The target is UPF0223 protein SAMN05421676_109144.

Target sequence: MEYHYPIDESWDTDEVMDVIHFLQLIEKAYEDKANRDDLLHAYHRFKEIVPSKMEEKQIDKKFNQQSGYSTYRTIQKAKQAENGETITMAYK

Starting nanobody, numbered sequentially along the chain: QLQLVESGGGLVQAGGSMRLSCAASRNIRKMLVGWHRQAPGKQRELVAKIIYSVTFYADSVKGRFTISRDNTKNTVYLQMNSLKVEDTAVYYCAAFNFLSRETYWGQGTQVTVSS

Every structure and binding outcome described here is a computational prediction, not a measurement.

## Design 1: positions 32, 53 and 56

We assess Leu32Asp in CDR1 with Ser53Gly and Phe56Gly in CDR2; the binder is predicted to underperform the starting nanobody, our template. Binder Leu32 rests on target Met17, and Phe56 on target Thr13 and Val16. Asp32 instead hydrogen-bonds to target His21, Gly56 only grazes Thr13, and Gly53 has no stable partner. The binder shifts, and its new polar contacts probably fail to repay the lost hydrophobic packing. We keep the template.

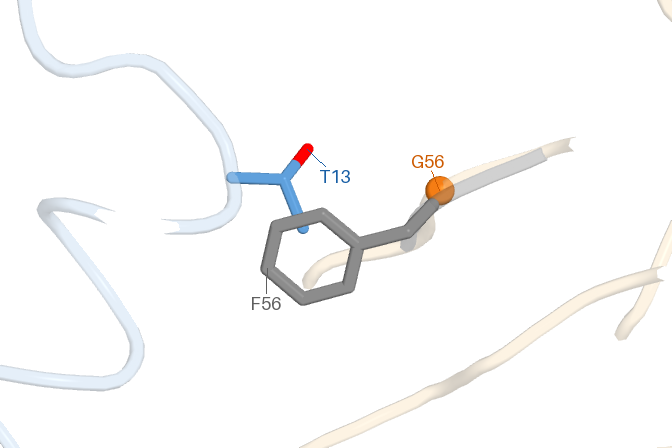
Phe56Gly near target Thr13, with the old binder laid onto the new pose, the old side chain gray, the new residue orange and the target blue. Throughout, dashed lines are the polar contacts of just the one model drawn; only those that persist from model to model count as bonds in the text.

## Design 2: positions 51, 52 and 53

With Ile51Phe, Tyr52Val and Ser53Thr in CDR2, the binder is predicted to outbind the template. The larger Phe51 keeps isoleucine's contact with target Ile20 and also reaches target Tyr5. Val52 still lies against Tyr5, though without tyrosine's hydrogen bond, and Thr53 settles on target His4, which serine only brushes.

In CDR3, Phe96 gains contact with target Met17 and Arg101 forms a salt bridge with target Asp18, while binder Leu32 and Phe56 lose their packing. No single change can take the credit. This design becomes the template.

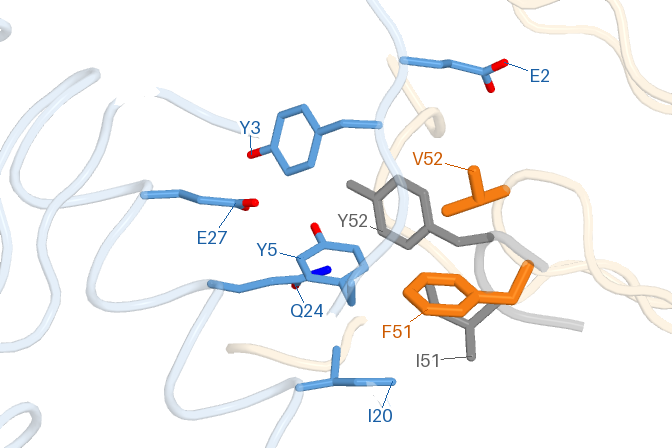
Tyr52Val and Ile51Phe beside target Tyr3, Tyr5, Ile20 and Gln24.

## Design 3: positions 30, 52 and 99

As long as Lys30Leu, Val52Gly and Leu99Phe are included together, the binder is expected to fall far below the template. In CDR1, Lys30 forms salt bridges with target Glu27 and Glu31, which leucine cannot do. Glycine removes the side chain lying on target Tyr5, and phenylalanine adds bulk where CDR3's Leu99 meets target Gln24 and Leu25. The variant cannot be placed reliably, so its own contacts are unknown.

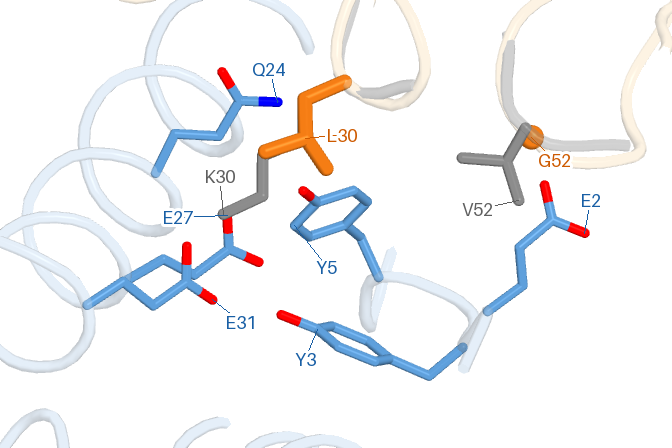
Lys30Leu and Val52Gly laid onto the template's pose, near target Tyr5, Glu27 and Glu31.

## Design 4: positions 52, 53 and 96

Should Val52Gly, Thr53Ser and Phe96Glu be adopted, the target is predicted to be held far more weakly. The smaller residues at 52 and 53 let go of Tyr5 and His4 in the target's N-terminal loop, and Glu96 loses phenylalanine's contact with target Met17. The binder moves, breaking its Arg101 salt bridge to target Asp18. Packing regained by binder Leu32, Val54 and Phe56 apparently cannot compensate.

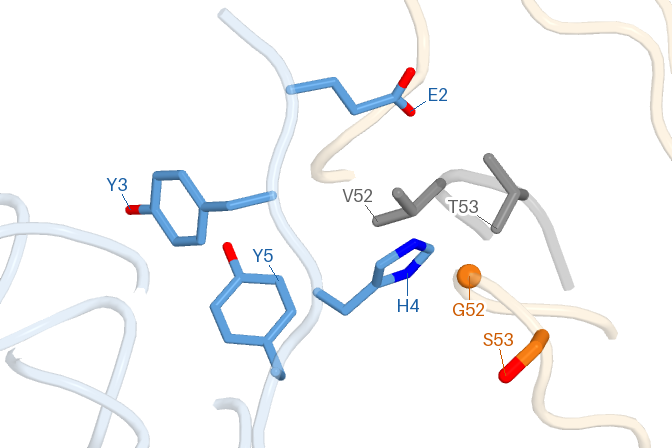
Val52Gly and Thr53Ser beside target Glu2, Tyr3, His4 and Tyr5.

## Design 5: positions 30, 99 and 101

The combination of Lys30Gln, Leu99Asp and Arg101Ser is likely a large setback for predicted binding. No dependable pose emerges, so we reason from the template. The binder gives up the positive charges that pair with target Glu27, Glu31 and Asp18, and puts a carboxylate beside hydrophobic target Leu25. Both are plausible costs on this acidic, partly nonpolar surface.

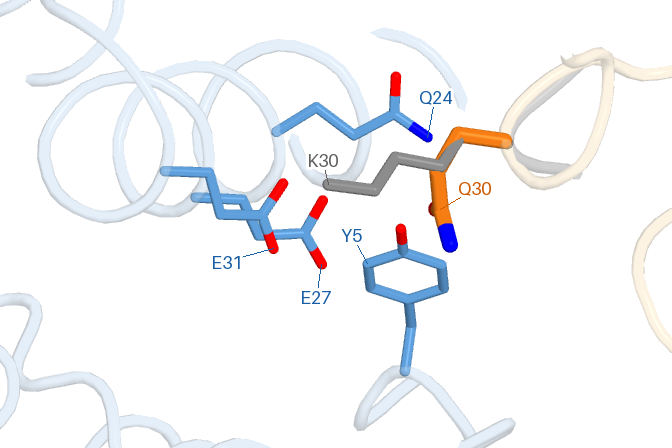
Lys30Gln laid onto the template's pose, near target Gln24, Glu27 and Glu31.

## Design 6: positions 51, 52 and 99

We assess Phe51Ile, Val52Tyr and Leu99Pro; the modelled binder falls far short of the template. The first two changes restore starting residues, removing the ring that spans target Tyr5 and Ile20. Proline may distort CDR3 where leucine lies on target Gln24 and Leu25, but the pose is too uncertain to confirm this.

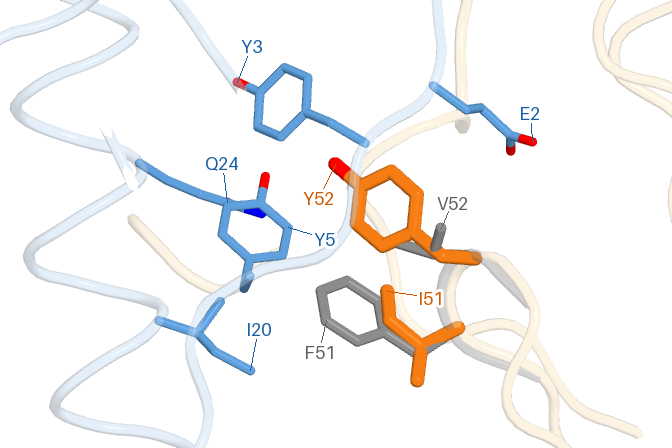
Val52Tyr and Phe51Ile laid onto the template's pose, near target Tyr5 and Ile20.

## Design 7: positions 53, 99 and 101

With Thr53Tyr, Leu99Gln and Arg101Asn in place, predicted binding is far weaker than the template's. Tyrosine may crowd target His4, and glutamine is a more polar neighbor for target Leu25. Asparagine lacks the charge and reach that let Arg101 pair with target Asp18 while lying against His21. Without a trustworthy pose, these explanations remain tentative.

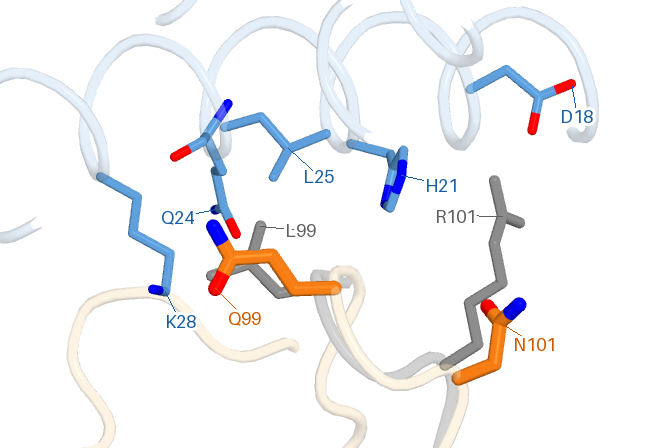
Leu99Gln and Arg101Asn laid onto the template's pose, near target Asp18, His21 and Leu25.

## Design 8: positions 51, 53 and 101

As long as it carries Phe51Tyr, Thr53Ser and Arg101Lys, the binder is expected to trail the template by a wide margin. Each change is conservative: a hydroxyl added near target Tyr5 and Ile20, a methyl removed near His4, and a different cation facing Asp18. Yet no clear binding mode results, and the template's contacts do not explain so large a loss.

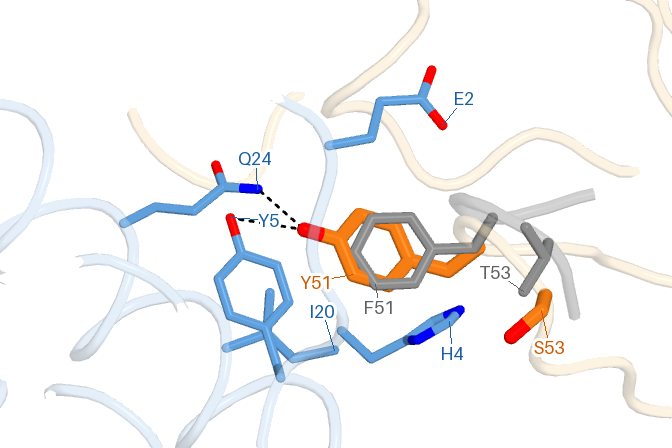
Phe51Tyr and Thr53Ser beside target His4, Tyr5 and Ile20.

## Design 9: positions 96, 98 and 101

Should Phe96Leu, Phe98Tyr and Arg101Thr be adopted, the computed hold on the target becomes far weaker. In the template's CDR3, Phe98 lies across helical target residues Met17, Ile20 and Gln24, and Phe96 also touches Met17. An added hydroxyl may be costly to bury there, and threonine cannot keep the salt bridge to target Asp18. The new contacts are unresolved.

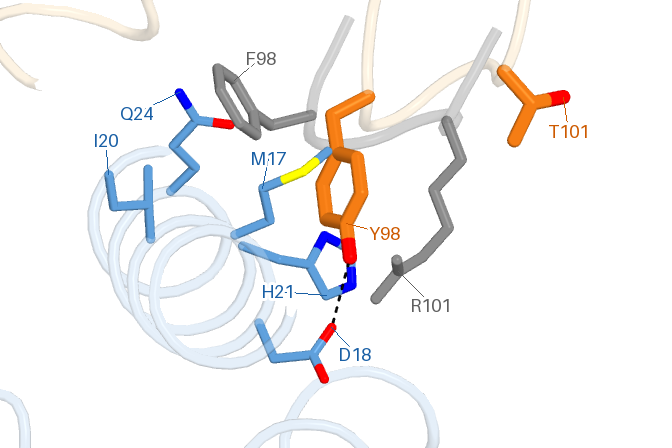
Phe98Tyr and Arg101Thr beside target Met17, Asp18, Ile20 and His21.

## Design 10: positions 52, 53 and 99

Together, Val52Arg, Thr53Ser and Leu99Thr are predicted to be a major setback. A long cation replaces the compact valine on target Tyr5, while the other changes trim nonpolar surface facing target His4, Gln24 and Leu25. Poorer packing on both loop and helix is plausible, although the binder's placement is uncertain.

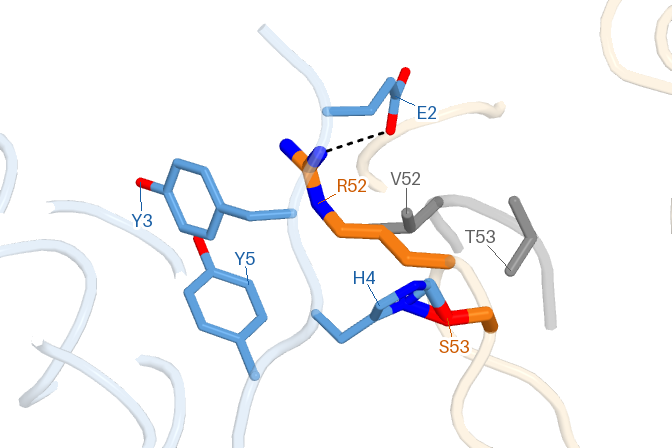
Val52Arg and Thr53Ser beside target Glu2, Tyr3, His4 and Tyr5.

## Design 11: positions 29, 30 and 98

We assess Arg29Asn, Lys30His and Phe98Thr; the binder is predicted to do far worse than the template. Binder Arg29 only skims target Met1, so the other changes are likelier causes. Mostly neutral histidine is a poor partner for target Glu27 and Glu31, and threonine offers little to cover target Met17 and Ile20. There is no reliable pose to check this against.

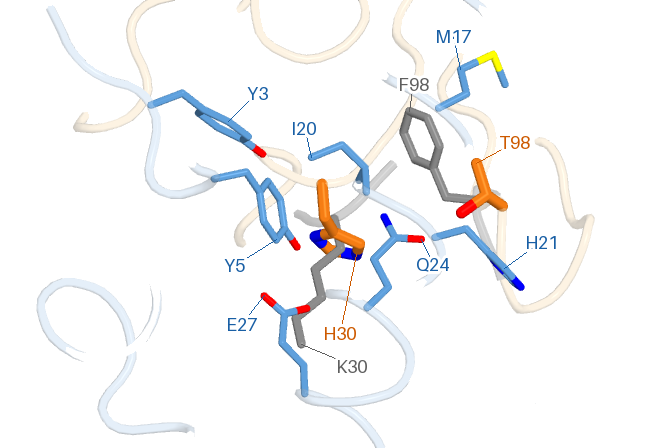
Lys30His and Phe98Thr beside target Met17, Ile20, Gln24 and Glu27.

## Design 12: positions 30, 98 and 101

With Lys30Leu, Phe98Leu and Arg101Asn in place, the modelled binder appears far weaker than the template. It finds no convincing position on the target. Leu98 stays hydrophobic but lacks the broad ring that covers target Met17 and Ile20. Target Asp18, Glu27 and Glu31 also lose their charged partners, so we cannot tell whether Leu98 alone would be tolerated.

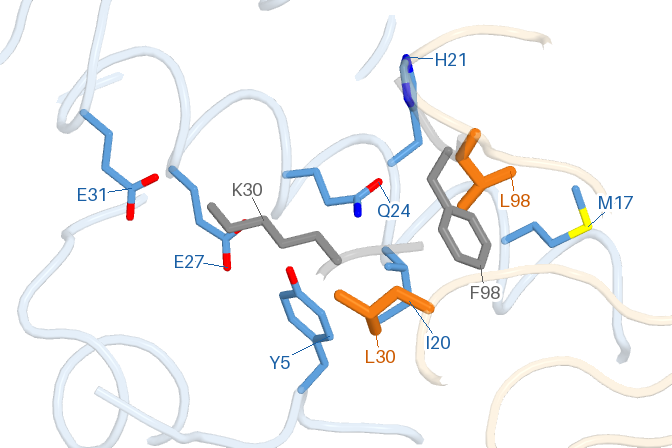
Phe98Leu and Lys30Leu beside target Met17, Ile20, Glu27 and Glu31.

## Design 13: positions 30, 51 and 52

As long as Lys30Asn, Phe51Ile and Val52Tyr are all included, the binder is expected to lag far behind the template. CDR3 is untouched, yet the pose is undetermined. This suggests that CDR3 cannot secure the complex once the lysine facing target Glu27 is gone and the residues on target Tyr5 revert.

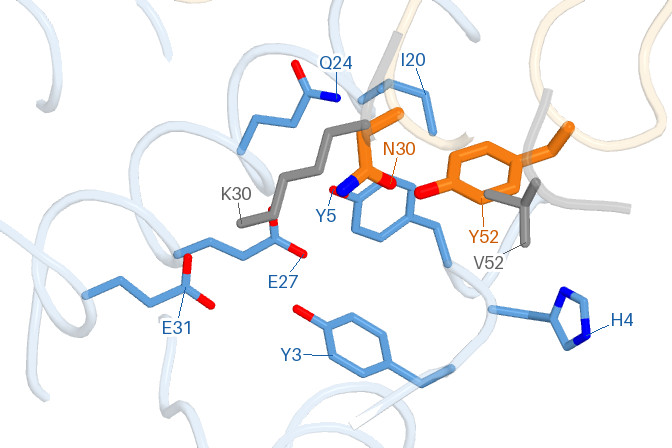
Lys30Asn and Val52Tyr beside target His4, Tyr5, Glu27 and Glu31.

## Design 14: positions 96, 98 and 101

Should Phe96Tyr, Phe98Trp and Arg101Lys be adopted, the target is expected to be held much more loosely. The binder still offers aromatic rings to target Met17 and Ile20 and a positive charge to Asp18, but has no well-defined pose. Side-chain shape may matter here as much as chemical class.

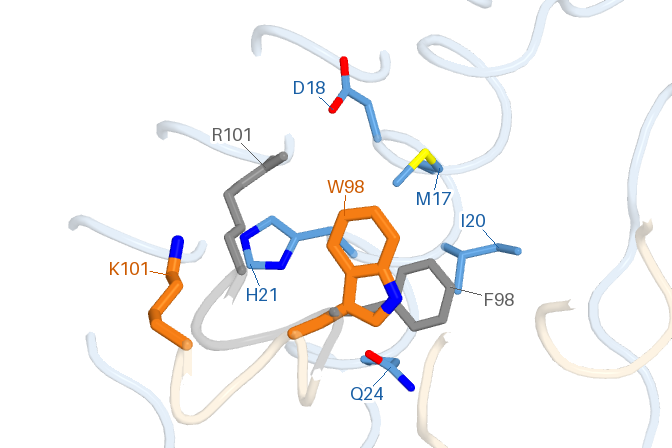
Phe98Trp and Arg101Lys beside target Met17, Asp18, Ile20 and His21.

## Design 15: positions 32, 52 and 96

The combination of Leu32Phe, Val52Asp and Phe96Asp is likely an improvement in predicted binding over the template, still design 2. Binder Leu32 has no stable partner there, whereas the larger Phe32 reaches Thr13 and Val16 on the target helix. Val52 simply leans on target Tyr5; Asp52 lies against target His4 and hydrogen-bonds to both His4 and the Tyr5 backbone. A short carboxylate plausibly suits this loop, whose backbone is not tied up in a helix.

Asp96 keeps contact with target Met17, which reveals no obvious benefit. Binder Phe51 and Val54 gain target Ile7, and Phe56 gains target Asp12, while the links from binder Lys30 to target Glu31 and binder Asn71 to target Glu2 disappear. All three changes pass into the new template.

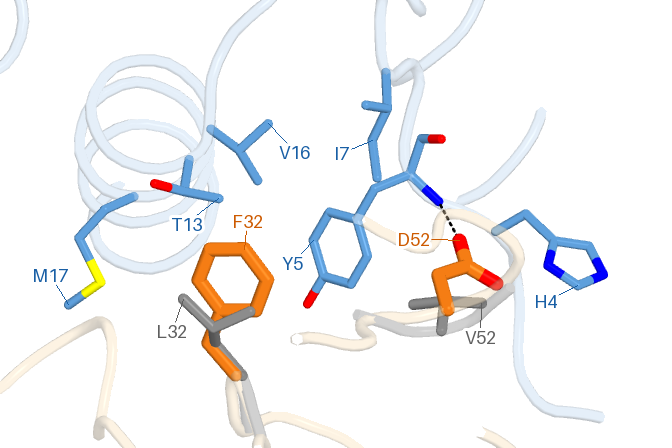
Val52Asp and Leu32Phe near target His4, Tyr5, Thr13 and Val16, with the old binder laid onto the new pose.

## Design 16: positions 52, 99 and 101

We assess Asp52Asn, Leu99Trp and Arg101Lys; computed binding falls far below that of the new template. Neutral asparagine may weaken the hydrogen bonds to target His4 and Tyr5. Tryptophan may be too large for leucine's place against target Gln24, Leu25 and Lys28, and lysine lacks arginine's flat end group near target Asp18 and His21. The pose is too doubtful to distinguish these possibilities.

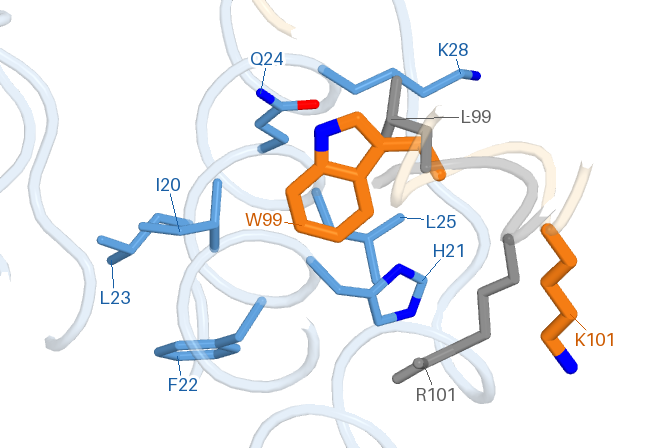
Leu99Trp and Arg101Lys laid onto the template's pose, near target His21, Gln24, Leu25 and Lys28.

## Design 17: positions 96, 98 and 99

With Asp96Ser, Phe98Ser and Leu99Arg in place, the binder is predicted to be far weaker than the template. Ser96 loses target Met17. Ser98 keeps a backbone hydrogen bond with target His21 but gives up the ring's contacts with Val16, Met17, Ile20 and Gln24. Arg99 leaves target Leu25 and forms a salt bridge with Glu31, while binder Phe32 picks up target Met17 and Ile20. Neither gain seems to replace the lost CDR3 packing.

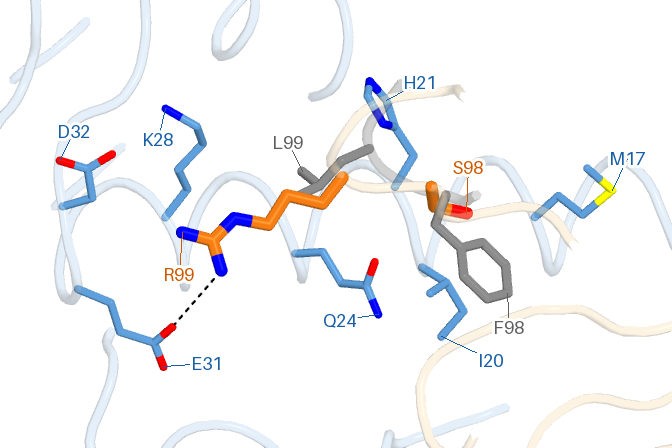
Leu99Arg and Phe98Ser beside target His21, Gln24, Lys28 and Glu31.

## Design 18: positions 52, 97 and 98

As long as Asp52Ile, Asn97Asp and Phe98Pro are included, the binder is expected to underperform the template. Ile52 rests on target Tyr5 but cannot make aspartate's hydrogen bonds. Position 97 has only a glancing contact before and after. Pro98 retains target Ile20, Gln24 and the backbone bond with His21, but loses Val16 and Met17. The losses at 52 and 98 probably both contribute, and the template stays.

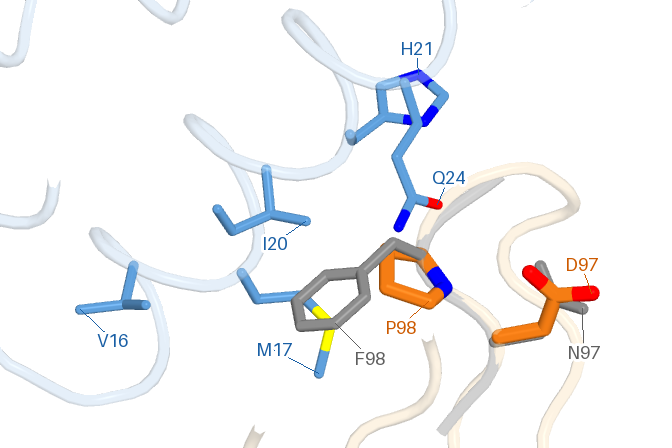
Phe98Pro and Asn97Asp beside target Val16, Met17, Ile20, His21 and Gln24.

## What this target wants from a binder

Design 15 is the best overall, with a confidently modelled interface and far better predicted binding than the start. It carries Leu32Phe, Ile51Phe, Tyr52Asp, Ser53Thr and Phe96Asp.

Final sequence: QLQLVESGGGLVQAGGSMRLSCAASRNIRKMFVGWHRQAPGKQRELVAKIFDTVTFYADSVKGRFTISRDNTKNTVYLQMNSLKVEDTAVYYCAADNFLSRETYWGQGTQVTVSS

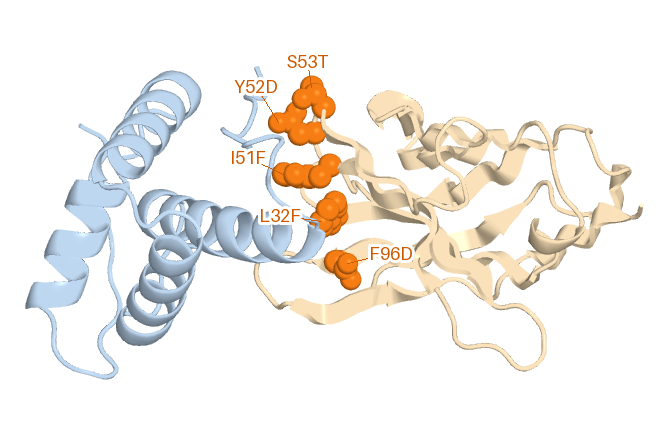
The final complex, with the target pale blue, the binder pale orange and the side chains that differ from the start as orange spheres.

The predictions favor hydrophobic cover along the target helix: binder Phe32 and Phe56 on Thr13 and Val16, binder Phe98 across Val16, Met17, Ile20 and Gln24, and binder Leu99 on Gln24, Leu25 and Lys28. They also favor flanking positive charges, with Lys30 paired to target Glu27 and Arg101 to target Asp18.

At the target's N-terminal loop, they favor an aromatic Phe51 that joins target Tyr5 and Ile7 to helical Ile20, and a short hydrogen-bond acceptor, Asp52, at target His4 and the Tyr5 backbone. Binder Thr53 and Asp96 accompany improvements, but their own contributions are unclear.

The predictions argue against glycine at CDR2 contact positions, removing the charge at 30, or replacing Phe98, Leu99 or Arg101, even with close relatives. Because every design changes three residues at once, these preferences are inferred from combinations and are not established for any single position.